# An antibody Fv against a Deefgea lipocalin-like protein

A glutamate sat among phenylalanines, a leucine and a methionine at the site where our antibody Fv met its target, a lipocalin-like domain-containing protein from Deefgea. Every structure and binding effect described here was predicted, and none was measured.

Target: MSQSSKPSMLGSWQLVTGECRDDSSGEQVQYQAVQCRSLKVLSETHFSFITYQGGEFYFAAGGRYCCEGEQYTEWLDFASHPSMQNREFVFQFRIEGDLWHNTRWENGVQVEHEIWRRLDAQ

Starting Fv: VH: EVQLQQSGPELVRPGASMKISCKASGYILLLARMNWVKQSHGKNLEWIGLIIYYDDSTSYNQKFKGKATLTVDKSSSTAYMELLSLTSEDSAVYYCARYDQFIYYNVRFRYWGQGTTLTVSS VL: QAVVTQESALTTSPGETVTLTCRSSTGAITTGHSVNWVQEKPDHLFTGLIGGTGNRLPGVPARFSGSLIGDKAALTITGAQTEDEAIYFCALVHKGVRVFGGGTKLTVL

The two are predicted to dock like this:
């Protein structure tokens, strides 16, 4: 734990790696294999992030977040894709040093795992 | 919102080849997969195969290997299916159906084209 | 390759709950499969309803739900409406292979 305040989420984060489950094949898809780069910035109450794939803009979103216990929740008040606006997403999270792990589960199956690295020393 | 626009109806002779286009408008998602489906007179649906936009990888129903060839042109967001050595059994309505699985949040979108009627007659 | 079987036709009334089923010739449908449900309305208008067996797609009314019941997959319409009259197809997805059922014509009287 490296944080100086209650929410250790404050600051800037860069996506290190991640994977999601492909519904069509049942296999995991690695974010590095599709050249995904993302920057996420959190204030005390809000998040925002921008994702590029192969140097091209892919997706951006922002909104409120909260942490309760091991849960990290995002509300996408704004999103570049209209169908993603006003959606709520709940993750199980943990912070290990400068790494932030987020996982999502559906019906007992892990469907998403993201790892973010803190960029700011503050 | 994504819309899929297919090329118009075709009347062709046995033994010919033909190519159906499916142009997507709207957002391009990282895990977009273009599926192709055949609907025969009895309203039966058969999956022909899919192609992944990112790396052009394909998966075919064994029944359609050698009959169908799937390609994409990422710069125009257009997918193509070429049907070879046409016979009267190939007369059907053909659909493109795009499955988008978003790498974040594991959100899924499914879109269908309007269909392309193929008539193979002597 | 699997044969996927659906009821050929079902009749219901507005406000009633109706369940459509989807069965595989190769055995029970399990969480190791994925089942999609698609609605076809006149003039070849296809709309996706359910993906991943139980995940309602964006914009689909809450009265539609997907599940596994015994050895089968199911689409349940809780409080059917007259606009739900359509043909419903399931597609069984396993290891990247997709097989459609024959479709169920739902009549709402």
């Amino acid at each position: 734990m490296s944080q100086s305040s209650k929410p250790s989420m404050l600051g800037s984060w860069q996506l290190v790696t991640g994977e999601c489950r492909d519904d069509s094949s049942g296999e995991q898809v690695q974010y590095q294999a599709v050249q995904c780069r993302s920057l996420k910035v959190l204030s005390e109450t809000h998040f925002s992030f921008i994702t590029y794939q192969g140097g091209e803009f892919y997706f951006a979103a922002g909104g409120r977040y909260c942490c309760e216990g091991e849960q990290y929740t995002e509300w996408l008040d704004f999103a570049s894709h209209p169908s993603m606006q006003n959606r709520e997403f709940v993750f199980q999270f943990r912070i290990e040093g400068d790494l932030w792990h987020n996982t999502r589960w559906e019906n007992g199956v892990q469907v998403e795992h993201e790892i973010w690295r803190r960029l700011d020393a503050q | 919102e994504v819309q899929l626009q297919q090329s118009g109806p075709e009347l062709v002779r046995p033994g010919a080849s033909m190519k159906i286009s499916c142009k997507a408008s709207g957002y391009i998602l990282l895990l977009a997969r273009m599926n192709w489906v055949k609907q025969s007179h009895g309203k039966n649906l058969e999956w022909i195969g899919l192609i992944i936009y990112y790396d052009d990888s394909t998966s075919y129903n064994q029944k359609f290997k050698g009959k169908a060839t799937l390609t994409v042109d990422k710069s125009s967001s257009t997918a193509y299916m070429e049907l070879l050595s046409l016979t009267s059994e190939d007369s059907a309505v053909y659909y493109c159906a795009r499955y988008d699985q978003f790498i974040y949040y594991n959100v899924r979108f499914r879109y269908w084209g309007q269909g392309t009627t193929l008539t193979v007659s002597s | 390759q699997a044969v996927v079987t659906q009821e050929s036709a079902l009749t219901t009334s507005p406000g009633e709950t109706v369940t459509l089923t989807c069965r595989s010739s190769t055995g029970a449908i399990t969480t190791g499969h994925s089942v999609n449900w698609v609605q076809e309305k006149p003039d070849h208008l296809f709309t996706g309803l359910i993906g991943g067996t139980g995940n309602r797609l964006p914009g689909v009314p809450a009265r539609f739900s997907g599940s596994l019941i015994g050895d089968k997959a199911a689409l349940t319409i809780t409080g059917a409406q007259t606009e739900d009259e359509a043909i419903y197809f399931c597609a069984l997805v396993h290891k990247g292979v997709r097989v459609f059922g024959g479709g169920t014509k739902l009549t709402v009287l």

H: and L: mark the binder's heavy and light chains, numbered sequentially; residues without a prefix belong to the target, like that glutamate, E74. Each mutant was compared with the reference, the best design up to then.

## 1. H:29, H:30 and L:98

We begin with L to Y at position H:29, L to I at H:30 and R to G at L:98. In CDR-H1, H:L29 lay against H81, and H:L30 against V34, Q53 and Y58; L:R98 grazed S24. Together, the changes shifted predicted binding very unfavorably. No reliable pose emerged, and no single change could be blamed.

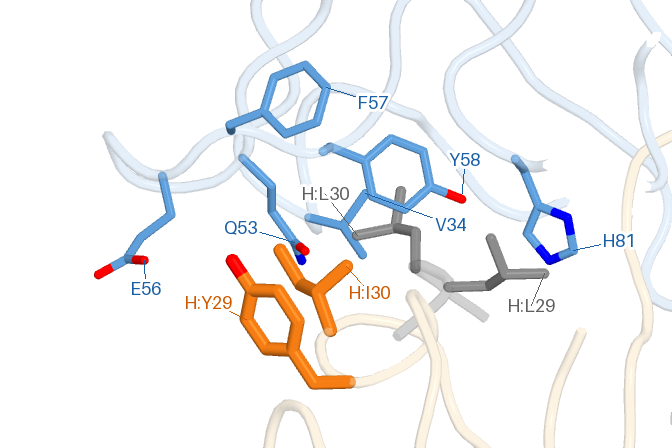
H:L29Y and H:L30I overlaid on the reference pose near V34, Y58 and H81, with old side chains gray, new ones orange and target residues blue. In every panel, a dashed line is a polar contact in that particular model; the description keeps to bonds found in a majority of the models.

## 2. H:105

Next came Y to R at position H:105, in CDR-H3. The tyrosine nestled among F49, L76, M84, F89 and F91 and hydrogen-bonded to E74. The prediction was a setback, with no dependable pose. Arginine might pair with E74, but probably suited the greasy surroundings poorly.

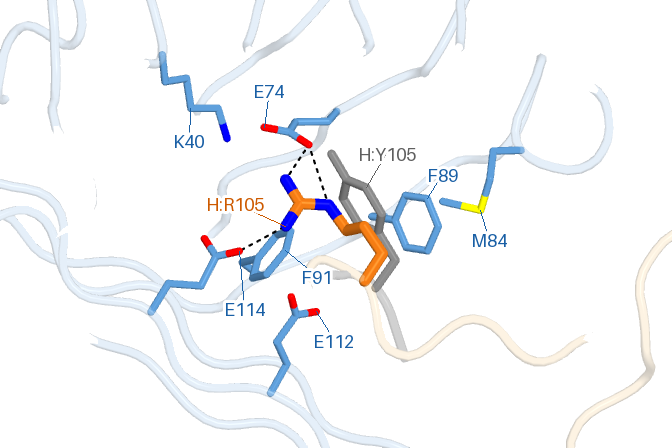
H:Y105R near E74, M84, F89 and F91.

## 3. H:29, H:31 and H:105

This mutant combined L to W at position H:29, L to F at H:31 and Y to L at H:105. The old residues touched H81, brushed C20 and filled the E74 pocket, respectively. It was predicted to bind much more weakly, and its placement was uncertain. Leucine could not hydrogen-bond to E74, though the bulkier CDR-H1 may also have mattered.

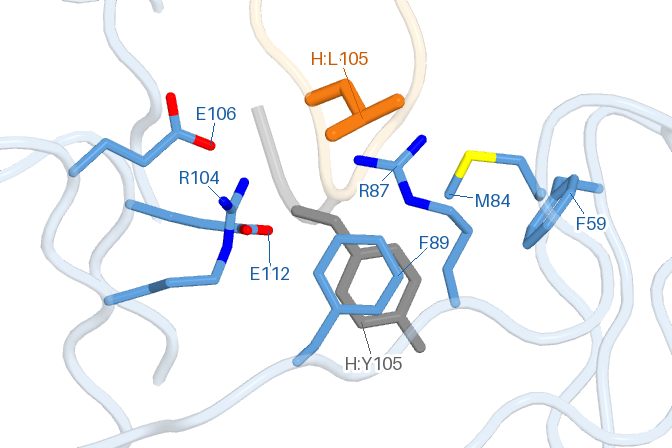
H:Y105L near F59, M84 and F89.

## 4. H:54, H:111 and L:95

Here we had Y to D at position H:54, Y to E at H:111 and K to F at L:95. H:Y54 skimmed A33, V34, Q35 and Q53, H:Y111 skimmed H81, and L:K95 skimmed S24 and S25. The set underperformed the reference in the prediction and gave no trustworthy pose. Such faint contacts explain little, though added acids may have suited this acid-rich site badly.

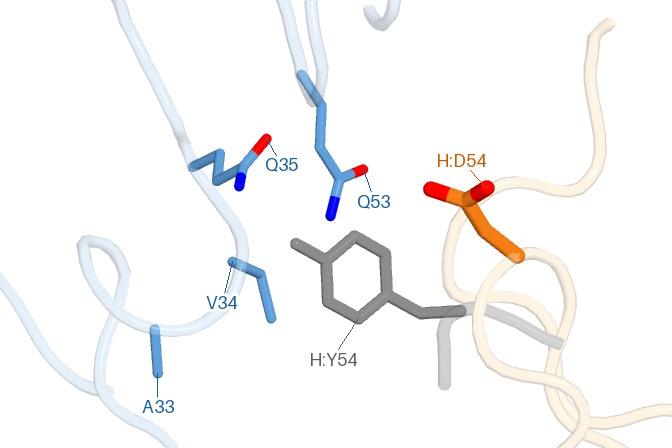
H:Y54D near V34, Q35 and Q53.

## 5. H:108

R to Y at position H:108 replaced an arginine that formed salt bridges with D23 and E106. The Fv was now expected to bind less readily. Its pose was unresolved, but losing a positive charge between acids was a plausible cause.

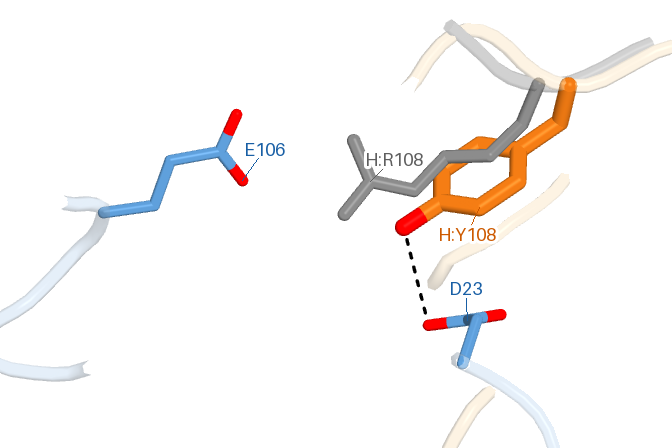
H:R108Y near D23 and E106.

## 6. H:103

I to F at position H:103 altered a residue resting on C20, Y31, C36 and Y58. This mutant lost on predicted affinity and had no convincing pose. The ring may have been awkward to fit in this version of the loop.

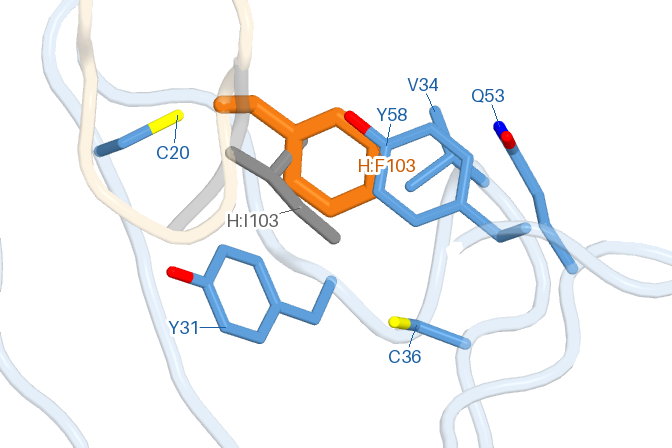
H:I103F near C20, Y31, C36 and Y58.

## 7. H:102

F to L at position H:102 replaced a ring lying against F59 and M84. The change shifted predicted binding very favorably, and the mutant became the reference. Leucine kept those partners and added Y58, while H:N106 gained a hydrogen bond to E106 and H:R108 lost its bridge there. A smaller, still hydrophobic side chain probably let the loop settle better.

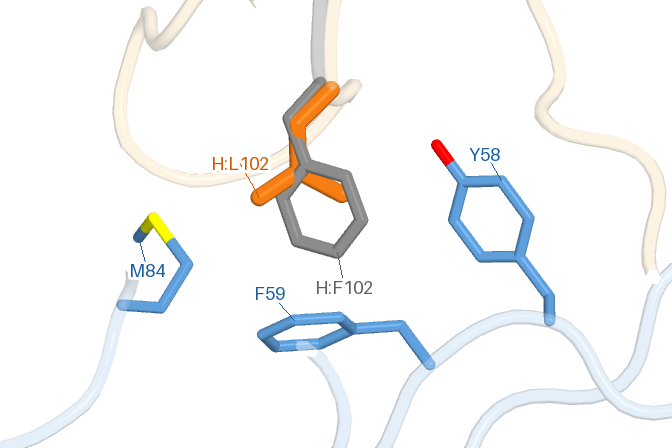
H:F102L near Y58, F59 and M84.

## 8. H:30, H:31 and H:108

Then came L to P at position H:30, L to G at H:31 and R to S at H:108. H:L30 touched V34, Q53 and Y58, H:L31 had no regular partner, and H:R108 paired with D23. The computed result was a major setback, without a credible pose. Losing the salt bridge may have contributed, as may the altered CDR-H1 backbone.

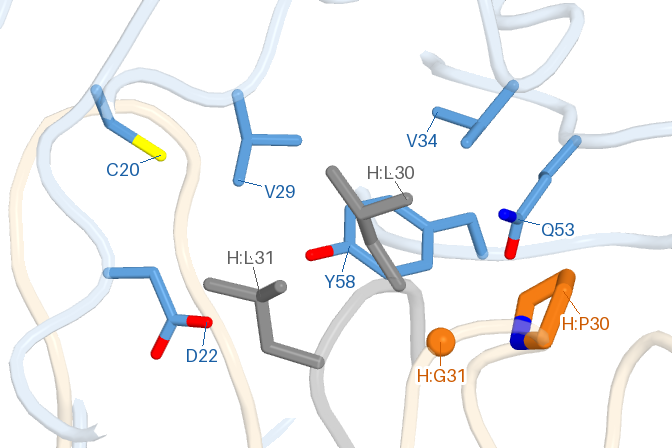
H:L30P and H:L31G overlaid on the reference pose near V34, Q53 and Y58.

## 9. H:30, H:105 and H:106

This mutant carried L to F at position H:30, Y to K at H:105 and N to H at H:106. H:L30 lay by Y58, H:Y105 bonded to E74, and H:N106 contacted E106 and V111. Predicted binding was far weaker, and no pose was secure. Lysine in the hydrophobic pocket was one suspect, but it was not tested alone.

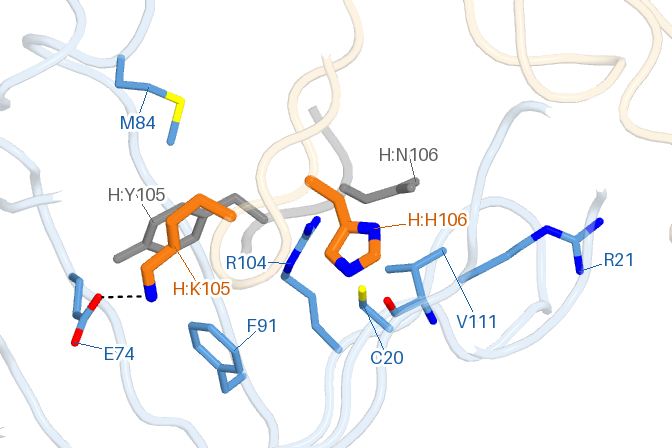
H:Y105K and H:N106H near E74, M84, F91 and V111.

## 10. H:105

Y to F at position H:105 kept the ring and removed only the hydroxyl that bonded to E74. The mutant fell far short of the reference in the prediction and could not be placed reliably. The likely lesson was that a sheltered carboxylate needs a hydrogen-bond donor, which a bare ring cannot supply.

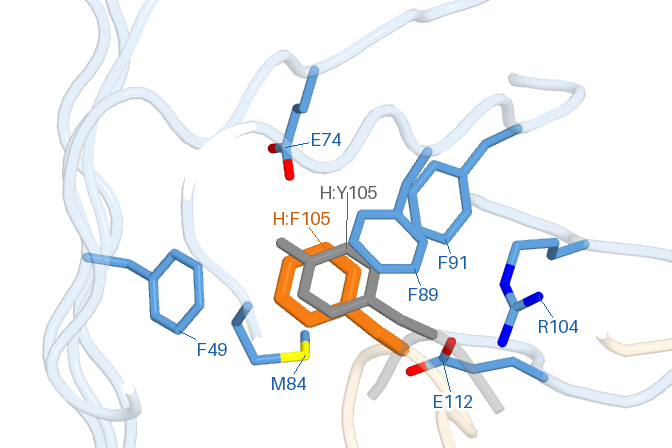
H:Y105F near F49, E74, F89 and F91.

## 11. H:30, H:104 and L:35

Next were L to P at position H:30, Y to F at H:104 and V to A at L:35. H:L30 touched V34, Q53 and Y58; H:Y104 sat among Y31, F49, Y58 and F59 and hydrogen-bonded to T51; L:V35 made no lasting contact. The Fv was expected to bind about as before, so the reference stayed. Proline kept only Y58, and phenylalanine retained much of the aromatic packing without the T51 bond. This hydroxyl seemed more dispensable, at least in this combination.

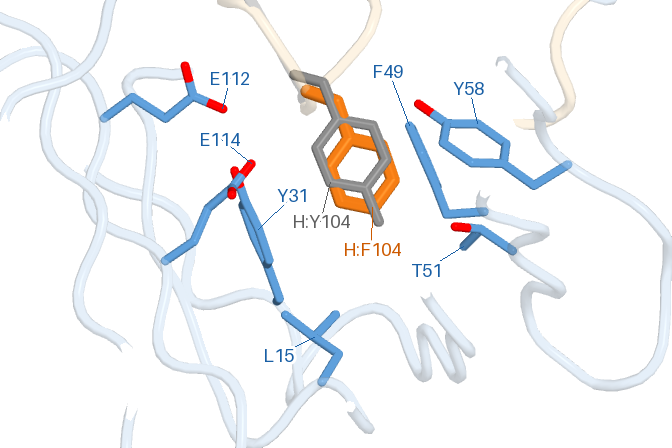
H:Y104F near Y31, F49, T51 and Y58.

## 12. H:103, H:105 and H:109

Here the changes were I to W at position H:103, Y to M at H:105 and F to Y at H:109. H:I103 touched C20, Y31 and Y58, H:Y105 occupied the E74 pocket, and H:F109 covered H81, S83 and M84. The mutant lost heavily on predicted affinity, leaving its pose in doubt. Methionine offered E74 no donor, and tryptophan may have crowded its neighbors.

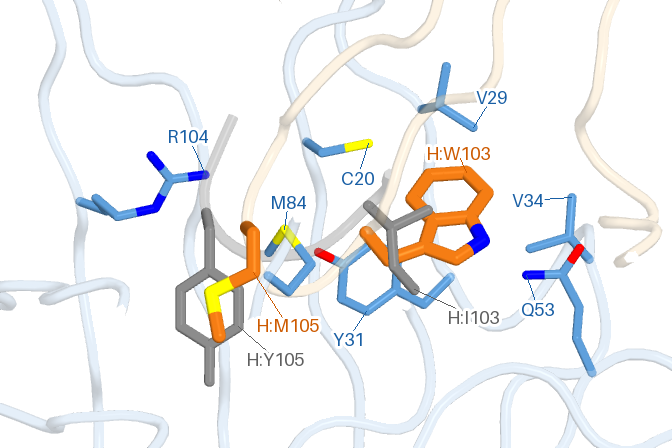
H:I103W and H:Y105M near C20, Y31 and M84.

## 13. H:107

V to R at position H:107 replaced a small side chain against M84 and F89. It shifted predicted binding unfavorably. Arginine kept both contacts but came close to R87, so repulsion was a likely cause. L:N55 also lost its hydrogen bond to E106.

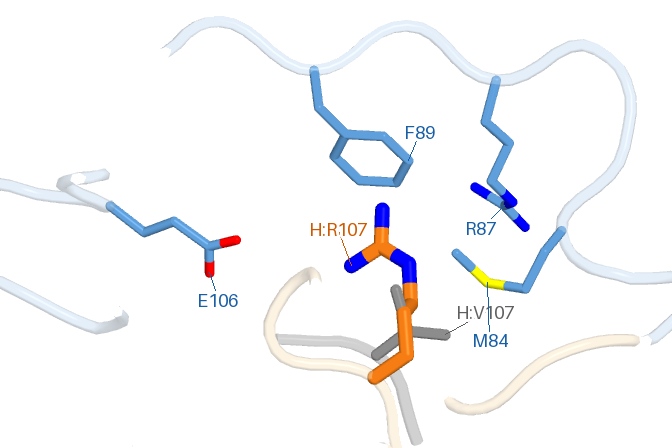
H:V107R near M84, R87 and F89.

## 14. H:30, H:54 and H:103

This mutant joined L to P at position H:30, Y to R at H:54 and I to F at H:103. H:L30 and H:I103 both touched Y58, among other partners, while H:Y54 just reached Q53. The prediction was roughly neutral, and the reference stood. H:R54 bonded to the Q53 backbone and formed a salt bridge with E56. H:F103 touched C20, Y31 and V34 but lost the backbone bond to Y31, so gains and losses may have canceled.

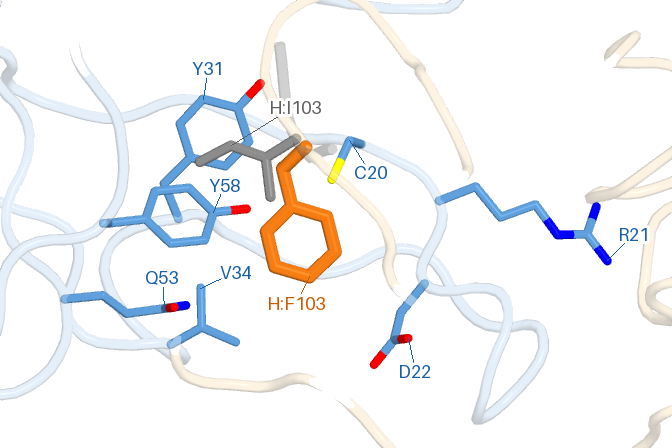
H:I103F near C20, Y31, V34 and Y58.

## 15. H:30, H:33 and H:54

Now L to P at position H:30 and Y to R at H:54 came with R to K at H:33. H:L30 lay on V34, Q53 and Y58, H:Y54 grazed Q53, and H:R33 paired with D22. The mutant was predicted to bind more tightly, and all three changes were carried forward. H:P30 touched Y58, H:K33 bonded to S24, H:R54 to the Q53 backbone, and L:S34 to D23. The added polar contacts may have helped, though no change could be credited individually.

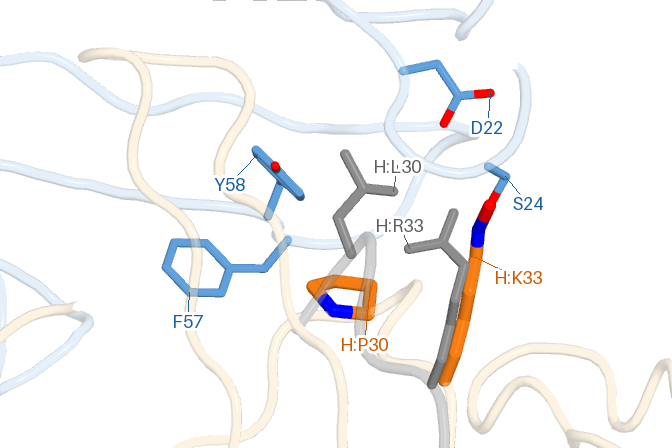
H:L30P and H:R33K near D22, S24 and Y58, with the old binder overlaid on the new pose.

## 16. H:99, H:103 and L:32

We then had Y to F at position H:99, I to L at H:103 and G to S at L:32. H:Y99 by then had no consistent partner, H:I103 touched C20, Y31 and Y58, and L:G32 brushed S25 and G26. The set outperformed the reference in the prediction and replaced it. H:F99 stayed out of contact, H:L103 preserved the packing and backbone bonds, and L:S32 met R21. H:Y104 gained a bond to S38, and H:N106 traded E106 for the V111 backbone, suggesting a subtle resettling of CDR-H3.

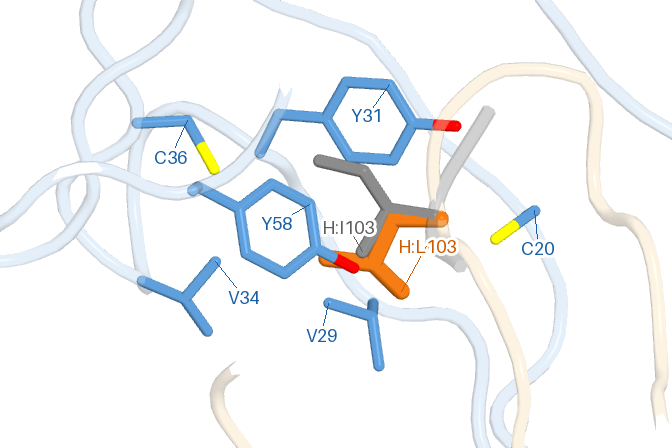
H:I103L near C20, Y31 and Y58.

## 17. H:106

N to K at position H:106 replaced an asparagine touching C20 and bonded to the V111 backbone. The Fv was expected to bind far less readily. Lysine reached R21 and formed a salt bridge with D23, but the V111 bond vanished, and H:K33 lost D22 and S24. The longer, charged side chain apparently disrupted more than it added.

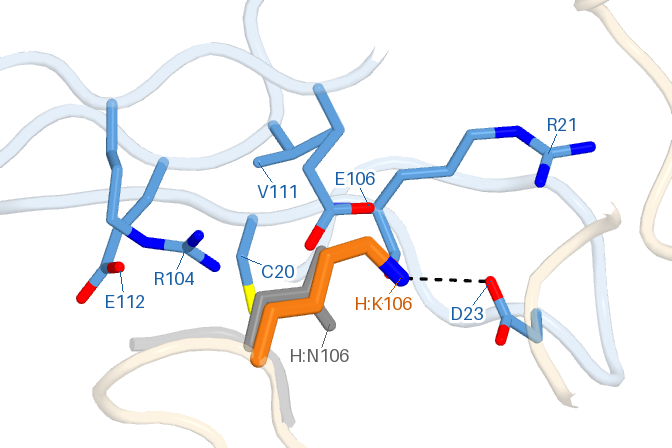
H:N106K near C20, R21, D23 and V111.

## What this target wants

The best design was mutant 16, with a confidently modelled interface and far better predicted binding than the start.

Final Fv: VH: EVQLQQSGPELVRPGASMKISCKASGYILPLAKMNWVKQSHGKNLEWIGLIIYRDDSTSYNQKFKGKATLTVDKSSSTAYMELLSLTSEDSAVYYCARFDQLLYYNVRFRYWGQGTTLTVSS VL: QAVVTQESALTTSPGETVTLTCRSSTGAITTSHSVNWVQEKPDHLFTGLIGGTGNRLPGVPARFSGSLIGDKAALTITGAQTEDEAIYFCALVHKGVRVFGGGTKLTVL

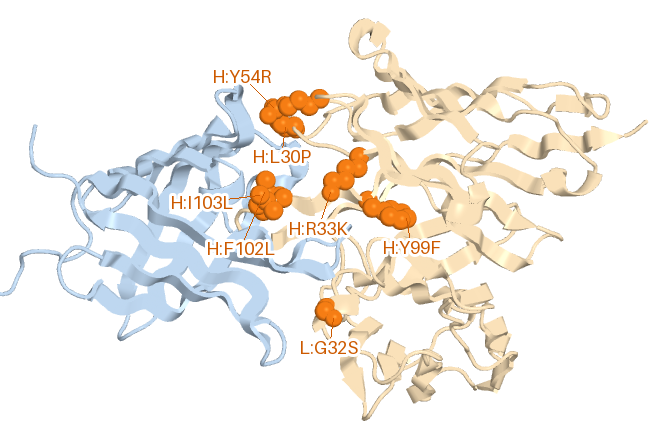
The final complex, with the target pale blue, the binder pale orange and changed side chains as orange spheres.

CDR-H3 carried the interface. The predictions favored tyrosine at H:105, with its ring in the hydrophobic pocket and its hydroxyl on E74. They favored leucine at H:102, an aliphatic residue at H:103, an aromatic ring at H:104, a compact polar asparagine at H:106 and a small hydrophobe at H:107.

Around that core, they favored arginine at H:108, facing D23. H:P30 on Y58, H:K33 by D22 and H:R54 by E56 were supported only as a group, as were H:F99, H:L103 and L:S32.

They argued against replacing H:Y105, removing the charge at H:108, or adding positive charge at H:106 or beside R87 at H:107. Larger rings at H:103 never came with a predicted gain.